# Fitting a minibinder to Cucurbita maxima 16 kDa phloem protein 1

The surface of interest on the target, 16 kDa phloem protein 1 from Cucurbita maxima, was a set of strands and an adjoining loop, with charged side chains lying among histidines and hydrophobic residues.

Target sequence: GMGMMEVHLISGKGLQAHDPLNKPIDPYAEINFKGQERMSKVAKNAGPNPLWDEKFKFLAEYPGSGGDFHILFKVMDHDAIDGDDYIGDVKIDVKNLLAEGVRKGKSEMPPRMYHVLAHKIHFKGEIEVGVSFKLQGGGGCGGCYPWEN

The binder was a helical protein of 70 residues.

Starting sequence: MLTPEEREERRERYYEEFERMYQRGDPAYEEFRDRLQERLNEGTEAGLSEEEIVELERATMEEFFRRYNQ

This is the structural model for those sequences.
């Protein structure tokens, strides 16, 4: 089945660039799911505890093709002068979310904290993320979309 | 038992080895990273303290490198 997945990127906690004494970082996140890329706003001068409170919509199919149902969050520190610095990644497995949503018409993973890990497995704080899914075409009224209900 | 200094040195070697695995594209890196992240997220959901999360990270890294180096 096909539907709309909504990712709610809420906040960060304890995020660290490699130079934590060097002033507030400007965190943002790049989000990828099945080749669909989104980018949050830069939380300018937010430091280690940004508030983004942004929602992103992705087309999602289950079972579809392929077996990988992870959302990849790449957390970055924006630097207009020297290029952006990588903070770390979060991967969220949504296979069960999508499977339930196809069976029941909708599903959700309530917001919770996810640990941000750098390439060398350093814990670099957390981000707060919620995810929901609504099956398309199952709840039809003329001109309505499943994710609007 | 290891002294605090010896524990930190061992921890640093684990981190350095993971960086090397990442740089060379070792397929074991992604599996371990996914497993570590899952454990830490489960620990947070279960209400583990920050100290318990740090210990969970350490124990998971030690378990991985014990098996990886065999």
């Amino acid at each position: 089945g096909m539907g709309m997945m909504e990712v709610h990127l809420i906040s960060g906690k304890g995020l660290q660039a490699h130079d934590p004494l060097n002033k507030p970082i400007d965190p943002y996140a790049e989000i990828n799911f099945k080749g669909q890329e989104r980018m949050s706003k830069v939380a300018k001068n937010a430091g280690p505890n940004p508030l983004w409170d942004e929602k992103f919509k992705f087309l999602a199919e289950y079972p579809g093709s392929g077996g990988d149902f992870h959302i990849l969050f790449k957390v970055m520190d924006h630097d207009a002068i020297d290029g952006d610095d990588y903070i770390g990644d979060v991967k969220i497995d949504v296979k069960n979310l999508l499977a339930e949503g196809v069976r029941k018409g909708k599903s959700e993973m309530p917001p919770r904290m996810y640990h941000v890990l750098a390439h060398k497995i350093h814990f670099k704080g957390e981000i707060e993320v919620g995810v929901s899914f609504k099956l398309q075409g199952g709840g039809g009224c003329g001109g309505c979309y499943p994710w609007e209900n | 038992m290891l002294t605090p200094e010896e524990r930190e040195e061992r921890r640093e070697r684990y981190y350095e080895e993971f960086e090397r695995m990442y740089q060379r594209g070792d397929p074991a890196y992604e599996e371990f990273r996914d497993r570590l992240q899952e454990r830490l997220n489960e620990g947070t959901e279960a209400g583990l303290s920050e100290e318990e999360i740090v210990e969970l990270e350490r124990a998971t890294m030690e378990e991985f490198f014990r098996r990886y180096n065999q």

All structures and binding outcomes here were computed predictions, and none was measured experimentally. Each variant was made from the working design, meaning the best one so far, and compared with it. Mutations always refer to the binder.

## 1. R33A

R33, in helix 2, had no assignable contacts because the starting design could not be placed reliably on the target. R33A was predicted to be neutral and was not kept. The variant's placement was just as uncertain, so it revealed little about this position.

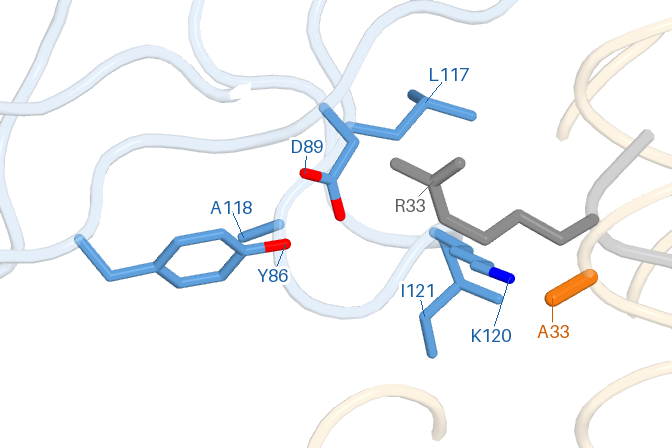
R33A, with the old side chain in gray, the new one in orange, and target residues including D89, L117 and I121 in blue. Throughout, dashed lines are the polar contacts of just the one model drawn; the text goes by what most predictions agree on, which may be fewer bonds.

## 2. Y15G and E19Y

These mutations removed one tyrosine from helix 1 and introduced another a turn along; neither old residue had a defined partner. The variant scored far above the starting design and became the working design.

Y19 now lay against target H119 and K120, while G15 only grazed target K120 and H122. Removing a bulky ring may have let the loop approach, and the new ring may have given it a surface to rest on. The two effects were not separated.

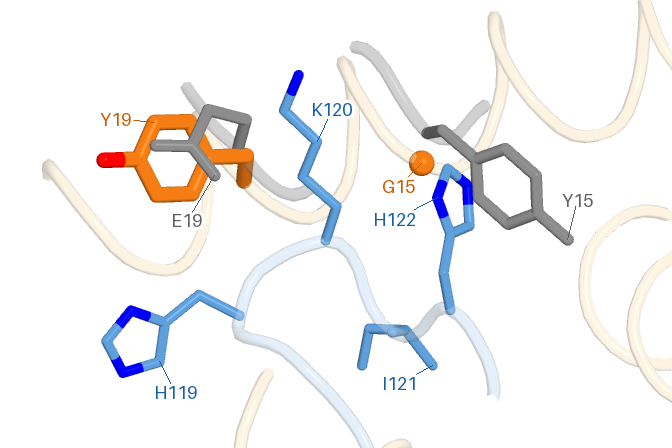
Y15G and E19Y beside target H119, K120, I121 and H122.

## 3. E38W

Tryptophan replaced E38 in helix 2, which formed a salt bridge with target R112. The mutation was predicted to be neutral and was set aside. W38 found no lasting partner, but binder E42 paired with target R112, perhaps compensating for the lost bridge.

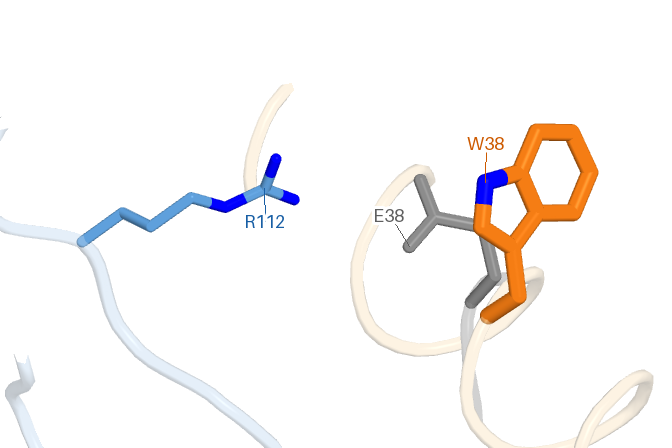
E38W and target R112.

## 4. G15Q, R33V and E57S

Before these mutations, G15 sat close to the target loop. R33 hydrogen-bonded to the backbone of target D89 and L117 and lay against both, as well as I121. In helix 3, E57 touched target H122 and bonded to the backbone of target F123.

The combination was predicted to destabilize the complex greatly and was discarded. No reliable placement remained. Crowding at position 15 or lost hydrogen bonds could have contributed, but no single mutation could be blamed.

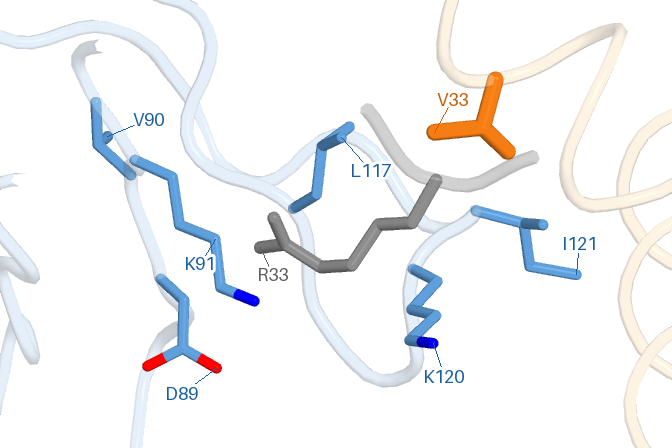
R33V with target residues including D89, K91, L117 and I121.

## 5. E57Q

E57Q removed the charge from the residue that met target H122 and F123. It scored level with the working design, so E57 stayed. Q57 bonded to the backbone of target I121 and rested against F123, suggesting that the loop did not need an acid here.

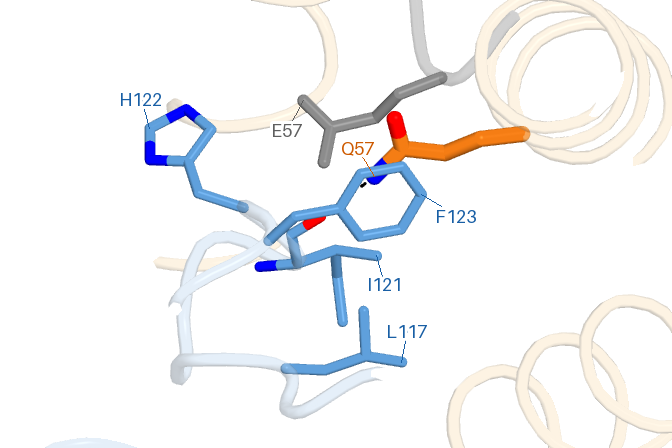
E57Q near target L117, I121, H122 and F123.

## 6. R11M and I53A

R11, in helix 1, lay against target H122 and hydrogen-bonded to it through the binder's backbone. I53, in helix 3, contacted target H115. With R11M and I53A, the modelled interaction got weaker, and both were dropped.

M11 reached target I121, while A53 only brushed target H115 and K124. Binder E16 also lost its salt bridge to target K120. Shortening residue 53 plausibly loosened the hydrophobic packing, although that mutation was not tested alone.

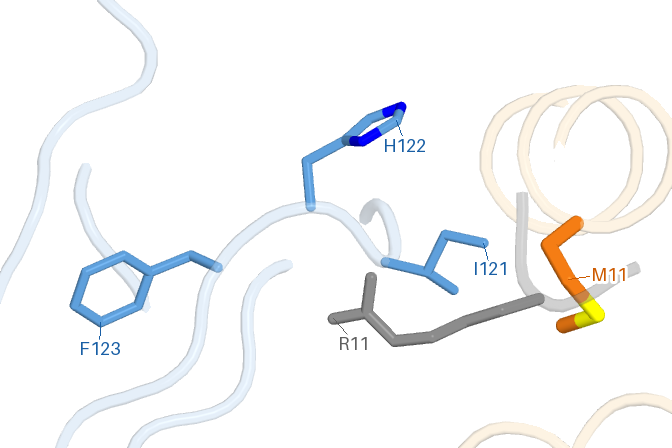
R11M beside target I121, H122 and F123.

## 7. Q37H, E38D and I53L

Q37, in helix 2, bonded to the backbone of target D89, K91 and H115 and touched L117. E38 paired with target R112, and I53 met target H115. Together the three mutations were predicted to be beneficial and were carried forward.

H37 hydrogen-bonded to target D89 and nestled against V90, K91 and L117. D38 bonded to target H70, despite sitting near the like charge of target D93, and L53 reached target F123. A ring lying across the strands and a leucine against an aromatic side chain may both have improved the fit.

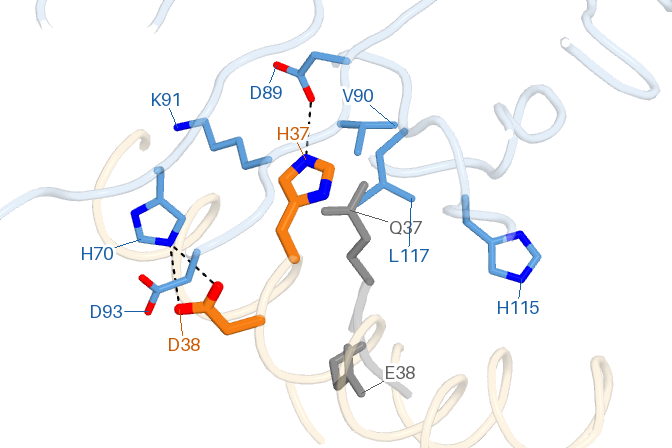
Q37H and E38D with target residues including H70, D89, K91, D93 and L117.

## 8. T44S

T44S removed a methyl group from a helix 2 residue that leaned on target R112. The modelled interaction was essentially unchanged, and threonine was retained. S44 only skimmed target R112 and M113, so the original contact probably contributed little.

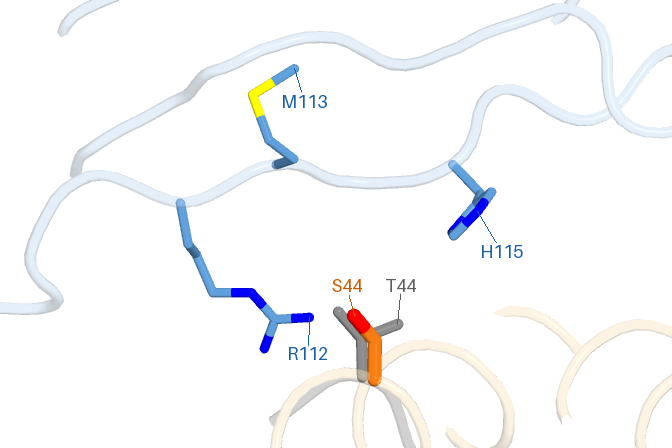
T44S near target R112, M113 and H115.

## 9. D34Y

D34, in helix 2, touched target H70 and formed a salt bridge with target K91. D34Y was predicted to stabilize the complex and entered the working design.

Y34 spread across target H70, L72 and K91. Elsewhere, binder Y22 gained a hydrogen bond to target H119, and binder F32 and R33 met target I121. The broader packing apparently outweighed the lost charge pair.

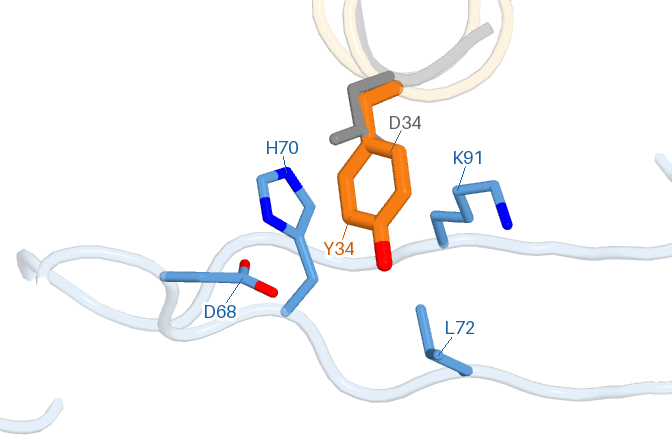
D34Y with target D68, H70, L72 and K91.

## 10. R11N, Y22S and R33L

In helix 1, R11 now only grazed target H122, whereas Y22 lay against target H119 and hydrogen-bonded to it. R33 formed a salt bridge with target D89, bonded to the backbone of target L117 and A118, and touched target L117 and I121.

This variant scored far below the working design and was rejected. It had no dependable position on the target, possibly because two helices lost polar contacts at once with nothing to replace them.

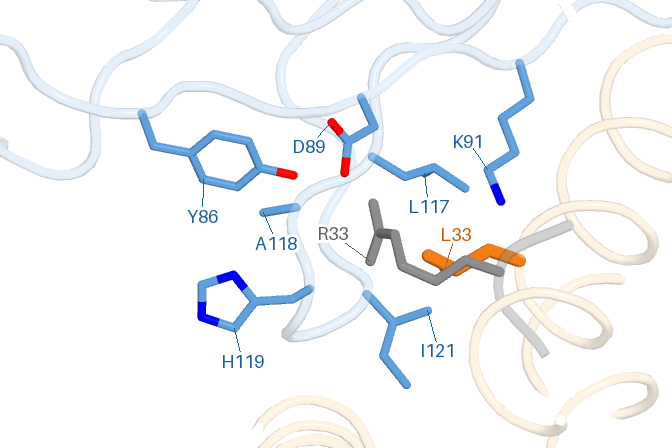
R33L with target residues including D89, L117, A118 and I121.

## 11. Y34T, E45A and F65L

Y34 covered target H70, L72 and K91, and E45 in helix 2 paired with target R112. F65, in helix 3, had no persistent target contact. With all three mutated, the modelled interaction got stronger, giving a new working design.

T34 still touched target H70 and K91 and added a hydrogen bond to K91. A45 hardly reached target R112, and L65 stayed off the interface. A large ring thus seemed unnecessary at position 34, but the contacts did not establish which mutation helped.

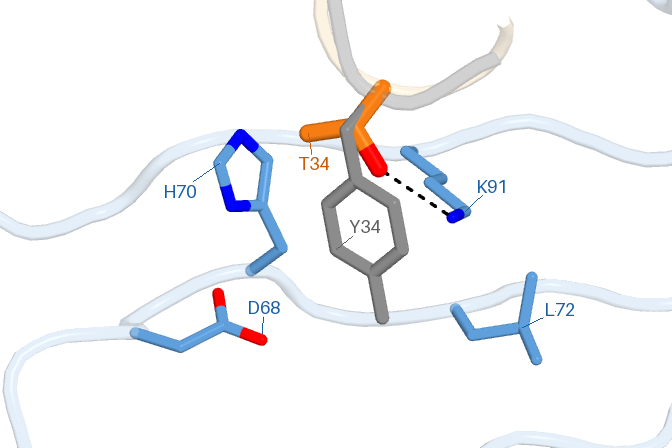
Y34T with target D68, H70, L72 and K91.

## 12. T44S and A45E

T44 rested on target R112, which A45 only brushed. Mutating both was predicted to be neutral, and neither change was kept. S44 made a hydrogen bond to target R112, and E45 restored the salt bridge. Such polar pairs may gain little where water competes for both partners.

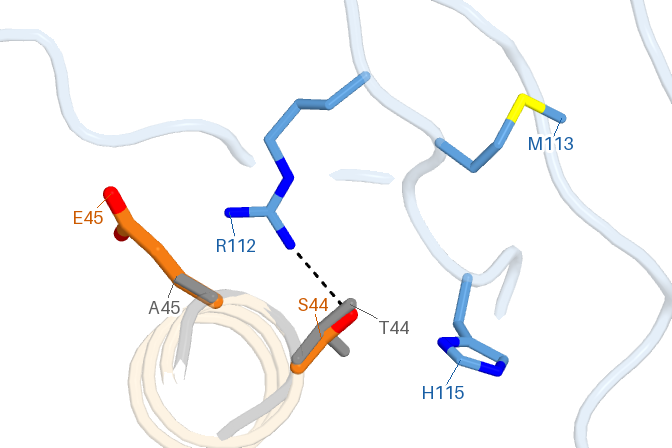
T44S and A45E near target R112, M113 and H115.

## 13. E57A

E57A shortened a side chain that by now lay against target I121. The variant scored slightly above the working design and replaced it.

A57 made only light contact with target F123, but binder L53 gained contact with target H115, and binder V54 with target F123. A small, uncharged residue may have let helix 3 settle closer.

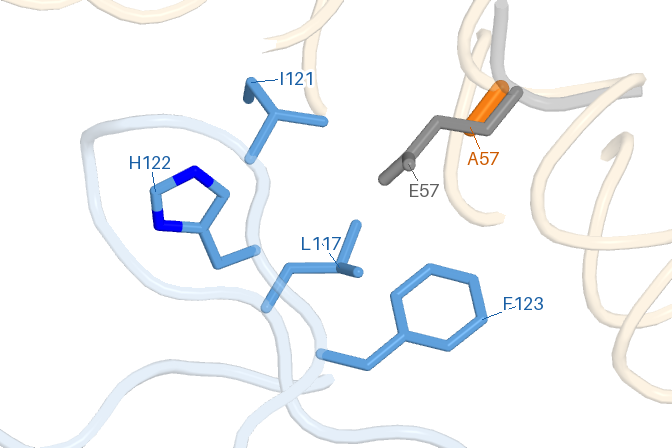
E57A near target L117, I121, H122 and F123.

## 14. R11M and T44S

R11 now bonded to the backbone of target I121, and T44 still touched target R112. The pair of mutations scored about the same as the working design and was not adopted.

M11 and S44 made only glancing contacts. This tolerance of M11 suggested that I53A had caused the loss in variant 6, although the surrounding sequence differed.

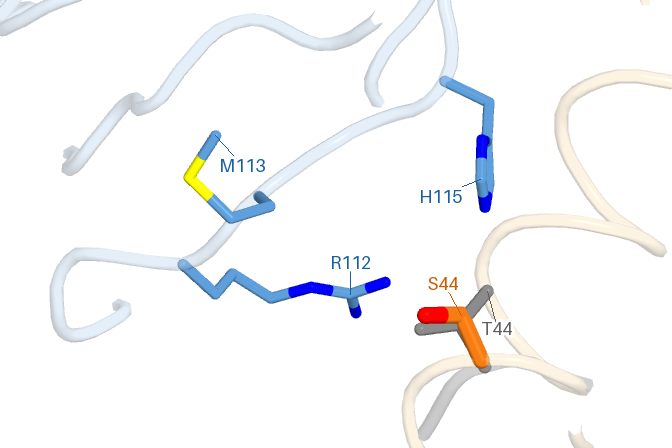
T44S alongside target R112, M113 and H115.

## 15. R33S and E50L

R33 paired with target D89 and bonded to the backbone of target L117 and A118. E50, in helix 3, had no stable target partner. The two mutations were predicted to be beneficial and were kept.

S33 hydrogen-bonded to target K91, and L50 joined the hydrophobic residues around target F123. Either could have supplied the gain. Arginine was dispensable in this setting, so its removal alone need not have explained variants 4 and 10.

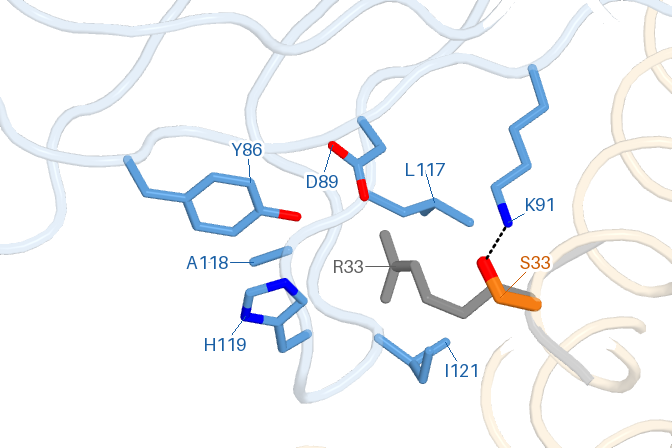
R33S with target residues including D89, K91, L117 and A118.

## What this target wants from a binder

Variant 15 was the best overall, scoring far above the start with a confidently predicted interface. It carried Y15G, E19Y, R33S, D34T, Q37H, E38D, E45A, E50L, I53L, E57A and F65L.

Final sequence: MLTPEEREERRERYGEEFYRMYQRGDPAYEEFSTRLHDRLNEGTAAGLSLEELVELARATMEEFLRRYNQ

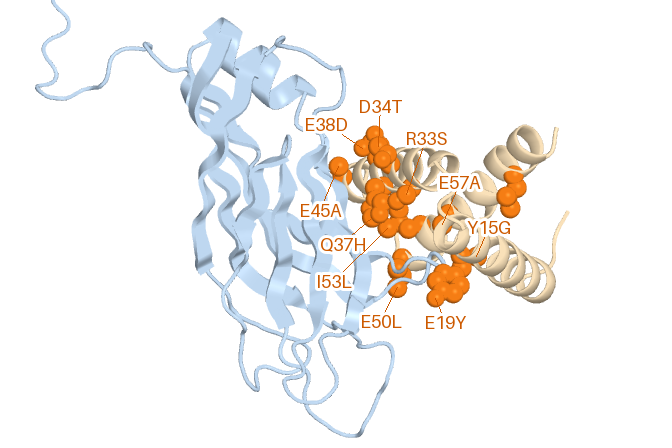
The final complex, with the target in pale blue, the binder in pale orange, and side chains that differ from the start as orange spheres.

At the target loop, the predictions favored aromatic and hydrophobic partners. Binder Y19, Y22 and Y29 surrounded target H119, with glycine at binder position 15 and binder E16 paired with target K120. Binder F32, L36 and M61 covered target I121, while binder L40, L50, L53, V54 and the small A57 gathered around target F123.

Along the strands, they favored compact polar side chains: binder S33 and T34 bonding to target K91, binder H37 lying across target D89 to K91, and binder D38 meeting target H70. Extra polar contacts with target R112 brought no predicted benefit.

The predictions disfavored combinations that trimmed binder position 53 to alanine, or that put a branched hydrophobic residue at 33 while enlarging 15 or removing the ring at 22. Each of these cautions rested on mutations made together.